A binder for this site on the DUF4363 family protein, from unclassified Bacillota, has to cover a long, largely hydrophobic helical surface while accommodating the polar side chains and backbone groups scattered along it.

Target sequence: MRHWLSPLLVLALLFGGAMANARYVSKSVDGWCAGVEASLAAAEAEDWEGAREALGAVYASWDARQTYFHIMVEHAELDAAEALFAVSHSFAESEDGAEFRANTAELLTQLRLLDEMEEISIKNIL

The starting design, a two-helix minibinder of 83 residues: DLEEFERLAERLVEKFFDLHQRAIDWLKEAFDFARDFDDDDDDDEESIIEEGRELYKLYRELLKEARELLKEFLRDVIEELEQ

The predicted pose of the binder on its target:
Amino acid sequence: MRHWLSPLLVLALLFGGAMANARYVSKSVDGWCAGVEASLAAAEAEDWEGAREALGAVYASWDARQTYFHIMVEHAELDAAEALFAVSHSFAESEDGAEFRANTAELLTQLRLLDEMEEISIKNIL
Amino acid sequence: DLEEFERLAERLVEKFFDLHQRAIDWLKEAFDFARDFDDDDDDDEESIIEEGRELYKLYRELLKEARELLKEFLRDVIEELEQ
């Protein structure tokens, strides 16, 4: 039994690390989606300054984590989200409610895909 | 039955210790990567990302192998209980 403590501990750390990473990804995505939804709510209330401020805060958080996410996630998936941030910001600047709603909906979908990909990876391990 | 459990585990012991050693080697490389990441303020960000991607790929392979090894062990335990 004593001979097995180190291998079992290392295995537990590997699986524990994977679960912690999945939680970090999920928490990041939840925070970004909540911020995008807050931005959309502000735009729907005709508070375009508030909409731009909320979206900018989400993007700052997104940008700060991009090196780590580029290690874990395919470049194309992150590029797609980046493009949707840029387009959504442009429509917040032009105060185009219909286009802002459409593009933030796509952004939310893309952000949720990132979380779903990591969740699927954990399920395949378990 | 502890003795039966230990006998089943010994059938797979070489695989468990091999995986353990490879996981230790990975941890050492990951630690070195984290140190170099902080010390390097060069503009070679693509190289850092690629190194990180290779480490993450190896990590996922270790997790997959750990899962398969645990599944094999559990299958053996179930077969023993059916006798």

All structures and binding changes here were computed, and none was checked by experiment.

In the starting model, the binder's first helix followed the target from Met1 to Leu11, then reached Thr67 and Ile71. Its second helix ran past the target's His70 and Glu118 to Leu14, Phe15 and Ile125. Each step was compared with the baseline, the best design up to that point.

The first step, L19I+R53L, was predicted to make binding much weaker, and left no reliable binding pose. The binder's Leu19 had only grazed target Leu11, whereas Arg53 had hydrogen-bonded to the backbone of target His70 and Val73 and rested on Ile71. Leucine cannot donate those bonds, a plausible cause, though the swaps were not separated.

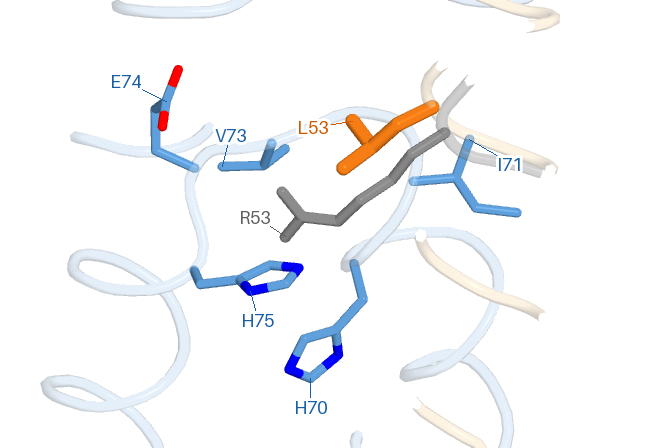
R53L near target His70, Ile71 and Val73, with the old side chain gray, the new one orange and target residues blue. In every panel, a dashed line is a polar contact in that particular model; the description keeps to bonds found in a majority of the models.

A23K+R53F was classed as strongly reducing predicted affinity, again without a dependable pose. Lysine put a long, charged chain where the binder's Ala23 had skimmed target Val10 and Leu14. Phenylalanine, like leucine, removed the donors at 53, so both results suggest that hydrophobic bulk cannot replace that arginine.

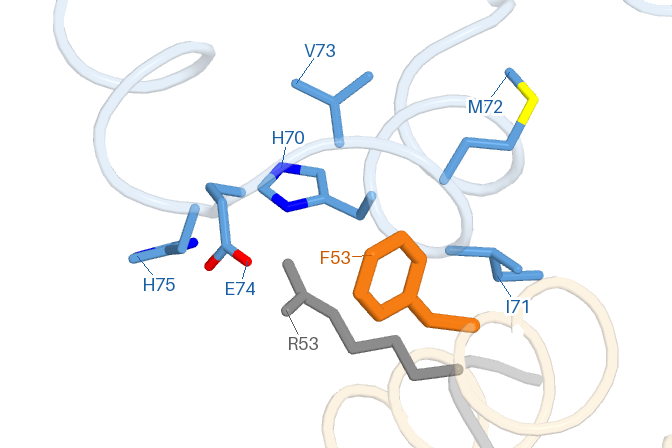
R53F laid onto the earlier design's pose, near target His70, Ile71 and Val73.

With L2M, the modelled complex was about as tight as before. The binder's Leu2 had leaned on target Met1, and methionine made no lasting contact. Elsewhere, binder Arg53 gained a salt bridge to target Glu74 and binder Lys64 reached target Ile125, with no net benefit. The swap was not kept.

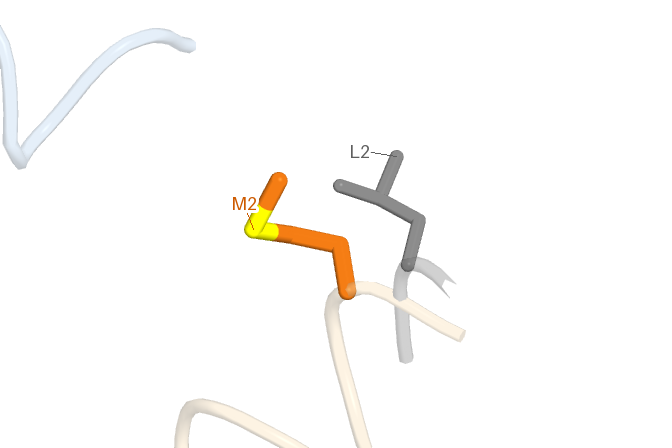
L2M, with the old binder laid onto the new pose and no target residue near enough to draw.

E14D was predicted to strengthen binding and became the baseline. Neither glutamate nor the shorter aspartate at binder position 14 touched the target consistently, so the contacts do not explain the gain.

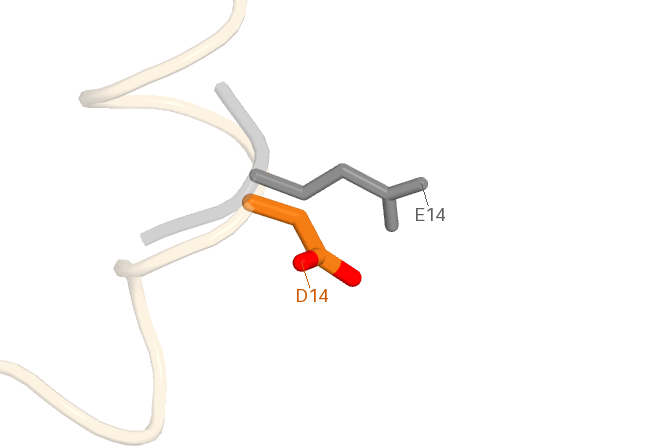
E14D, with no target residue near enough to draw.

F5Y+H20L came out as lowering predicted affinity. The binder's Phe5 had lain against target Trp4, a contact tyrosine did not hold. Binder His20 had hydrogen-bonded to target Ser6 and covered Ser6, Pro7 and Val10, but leucine retained only Val10. Either loss could have mattered, and the histidine's mix of flat ring and polar nitrogens appeared well matched to that patch.

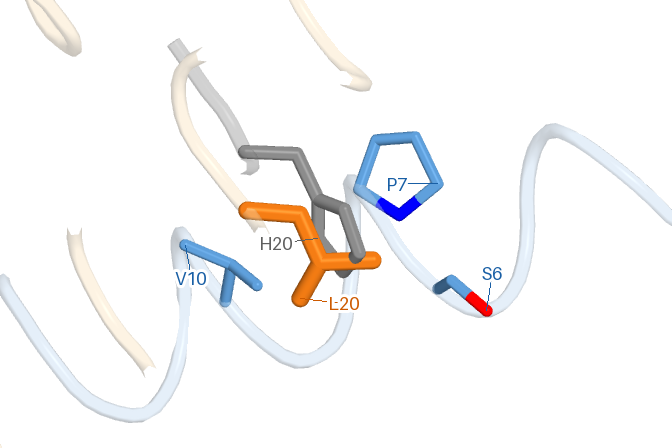
H20L beside target Ser6, Pro7 and Val10.

When F33Y was introduced, the computed complex was weaker. The binder's Phe33 had sat on target Ile71, while tyrosine found no stable contact, perhaps because its hydroxyl suited that nonpolar spot poorly. The first helix also shifted its contacts, with Glu6, Ala9 and Val13 all leaving target Trp4.

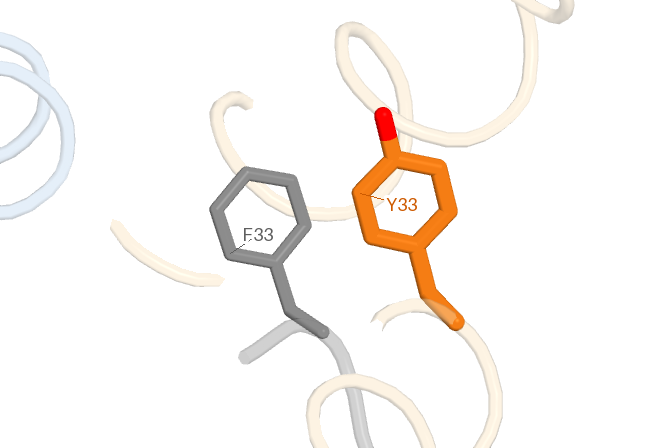
F33Y, with the old binder laid onto the new pose and no target residue close enough to show.

The prediction for E46R+Y59N was weaker binding. Binder position 46 stayed clear of the target with either charge. Binder Tyr59, however, had both covered target Leu14 and Ala18 and hydrogen-bonded to their backbone, and asparagine hardly reached them. Binder Leu70 also lost target Phe15. A new salt bridge from binder Arg60 to target Glu118 evidently did not compensate.

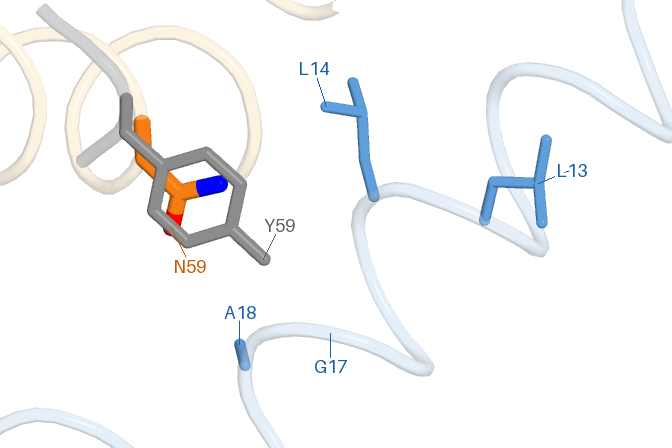
Y59N beside target Leu14, Gly17 and Ala18.

E10L+R60Q also counted as affinity-reducing in the model. Binder position 10 had no steady partner before or after. At 60, glutamine preserved the arginine's hydrogen bond to target Ser121 but gave up its packing on Ile125. The shorter chain or missing charge may have been responsible, although an exposed leucine at 10 could have contributed.

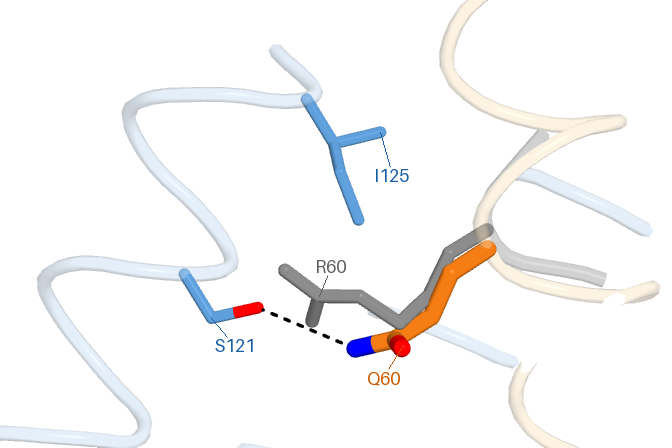
R60Q beside target Ser121 and Ile125.

With Y59S+A66L, the predicted complex was far weaker and had no trustworthy pose. Serine, like asparagine, lacked the ring and reach that binder Tyr59 had used at target Leu14 and Ala18. The binder's Ala66 was already against target Phe15, so leucine may have added crowding as well.

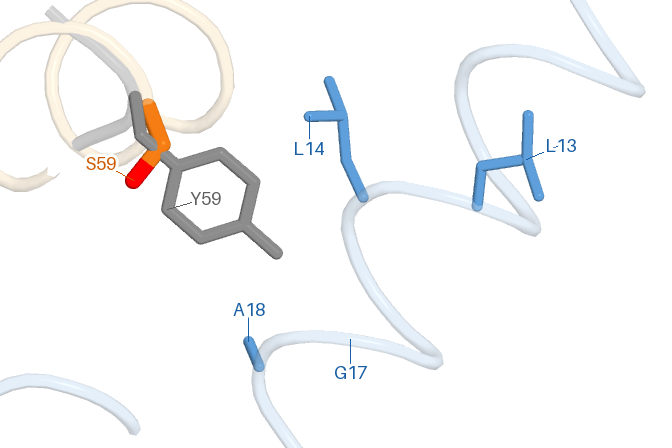
Y59S beside target Leu14, Gly17 and Ala18.

Y56V+L63I was expected to weaken binding sharply, and no convincing pose emerged. The binder's Tyr56 had lain on target Met72 and hydrogen-bonded to Glu118, which valine could not do. Binder Leu63 had nestled among target Leu14, Phe15, Ala18 and Ile125, where isoleucine's earlier branch may have fitted badly. Both replacements are also less favorable in a helix.

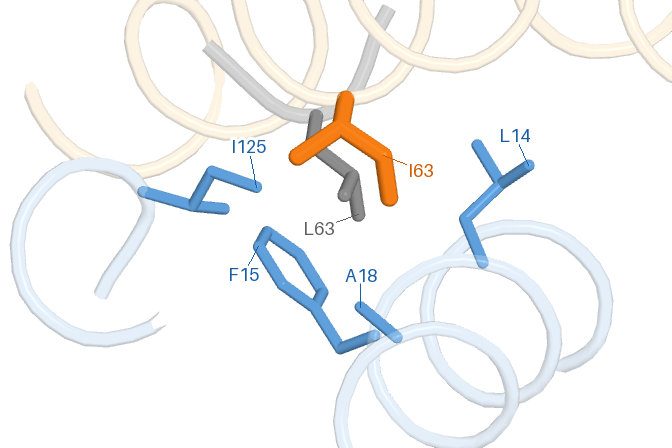
L63I among target Leu14, Phe15, Ala18 and Ile125.

R67V was roughly neutral for predicted affinity, and the baseline stood. The binder's Arg67 had hydrogen-bonded to the backbone of target Asn124 and Ile125 and touched Ile125 and Leu126. Valine settled on target Phe15 and Leu126, while binder Lys71 picked up a hydrogen bond to the Leu126 backbone. This looked like an even trade.

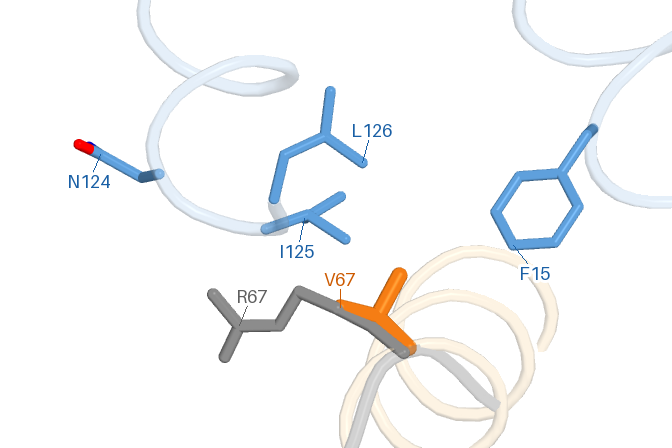
R67V near target Phe15, Asn124, Ile125 and Leu126.

Introducing L12F left the modelled complex about the same, and it was set aside. The binder's Leu12 had no regular contact, and the larger ring only brushed target Trp4 and Leu11. Nearby, binder Phe16 exchanged target Trp4 for Pro7, which binder Phe17 lost, suggesting a reshuffle with little extra burial.

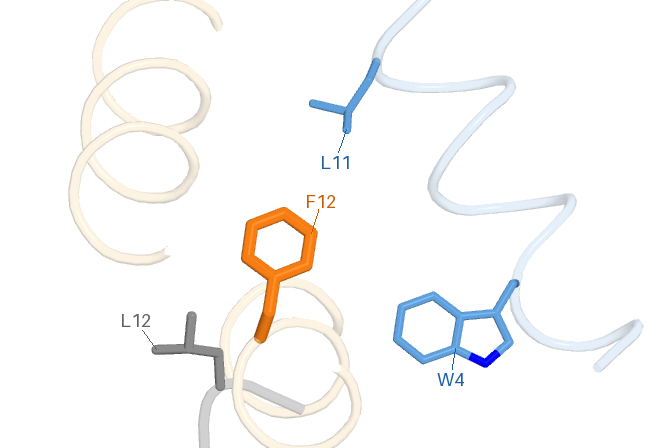
L12F near target Trp4 and Leu11.

F16Y+I49L was predicted to make binding much weaker, with no well-defined pose. The binder's Phe16 had lain against target Trp4 and Leu11, and its Ile49 against target His70. Burying a hydroxyl at 16 or moving the branch at 49 could each have spoiled a close fit, but this step could not distinguish them.

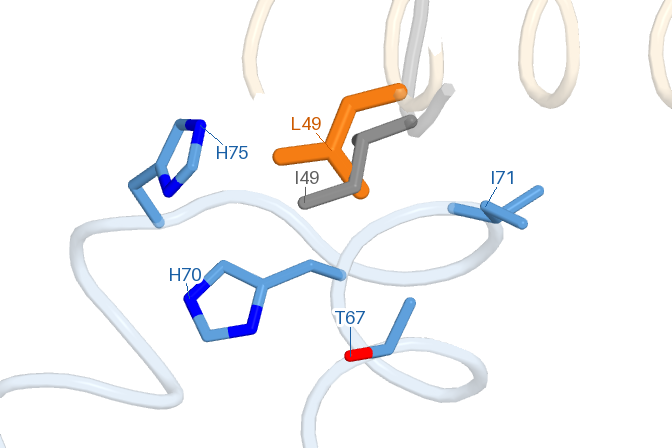
I49L near target Thr67, His70, Ile71 and His75.

V13W+R67V was judged affinity-enhancing by the prediction and became the baseline. The binder's Val13 had touched only target Trp4, whereas the broad indole spread across His3, Trp4 and Pro7. Binder Glu10 gained a hydrogen bond to target Trp4, and binder Phe17 lost target Pro7. Val67 and Lys71 repeated their earlier contacts. Since R67V alone had been neutral on the same baseline, the tryptophan probably supplied the gain.

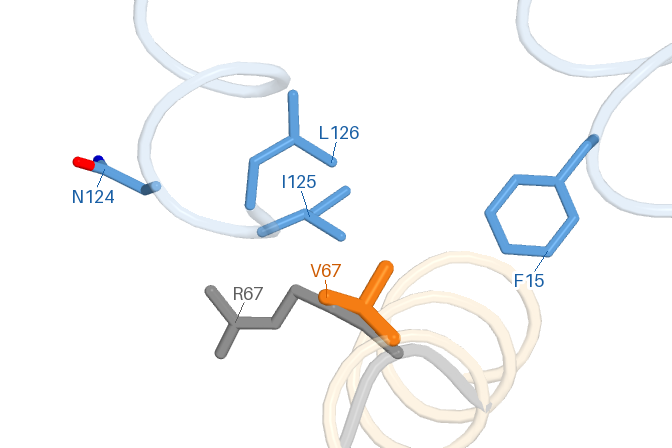
R67V, here in the double swap, near target Phe15, Asn124, Ile125 and Leu126.

With F17E, the computed complex was weaker. The binder's Phe17 no longer had a steady target contact, and glutamate made none. Binder Tyr56 slipped off target Ile71, but the contacts offer no clear explanation. The ring may have supported neighboring side chains, or the added charge may have been unfavorable.

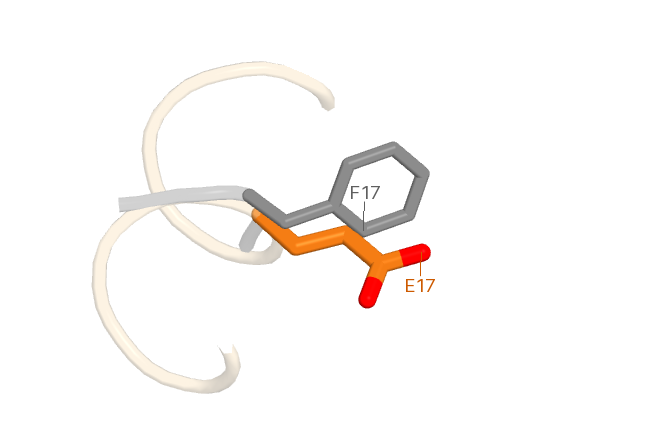
F17E, with no target residue within drawing range.

A23V+R60K was predicted to strengthen binding and was carried forward. At binder position 23, alanine's contact with target Leu14 gave way to valine's with Val10. Binder Arg60 had by then only been resting on target Ile125, and lysine kept that contact while restoring the hydrogen bond to Ser121. Binder Leu62 and Lys64 gained target Leu14 and Ile125 respectively, though binder Tyr56 lost target Ile71. Neither swap could be credited alone.

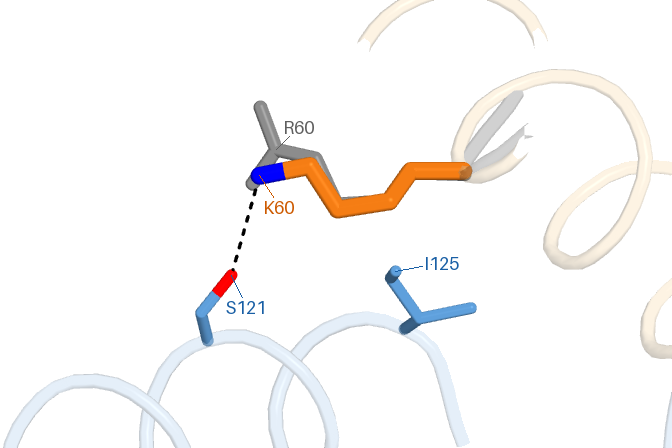
R60K beside target Ser121 and Ile125.

That design was the best overall. It carried V13W+E14D+A23V+R60K+R67V, had a confidently modelled interface and was predicted to bind far better than the start.

Final sequence: DLEEFERLAERLWDKFFDLHQRVIDWLKEAFDFARDFDDDDDDDEESIIEEGRELYKLYKELLKEAVELLKEFLRDVIEELEQ

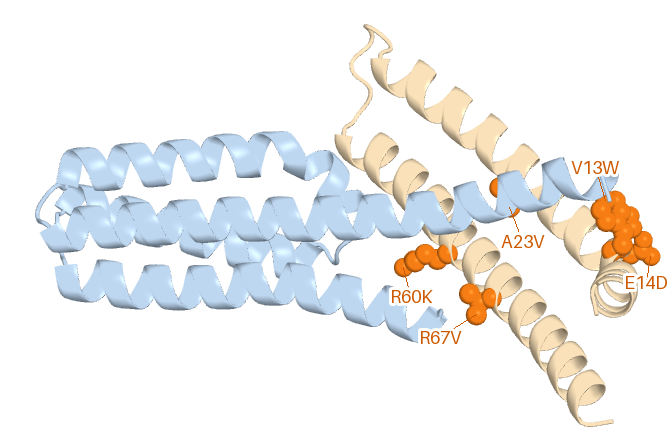
The final complex, with the target pale blue, the binder pale orange and side chains that differ from the start as orange spheres.

For this target, the predictions favor flat rings along the binder's first helix: Trp13 over target His3, Trp4 and Pro7, Phe16 against Trp4 and Leu11, His20 at Ser6, and Phe33 on Ile71. They also favor retaining binder Phe17 and Asp14, for reasons that remain unclear.

On the second helix, they favor side chains that both pack and hydrogen-bond: Arg53 at the backbone of target His70 and Val73, Tyr56 at Met72 and Glu118, Tyr59 at Leu14 and Ala18, and Lys60 at Ser121 and Ile125. Aliphatic binder residues complete the fit, with Val23 at target Val10, Ile49 at His70, and Leu63, Ala66, Val67 and Leu70 around Phe15.

They argue against hydrophobic replacements at binder positions 20 and 53, short side chains at 56 and 59, hydroxyls on the rings at 16 and 33, and glutamate at 17. Of these warnings, only those for 17 and 33 rest on single swaps, and the others are inferred from pairs.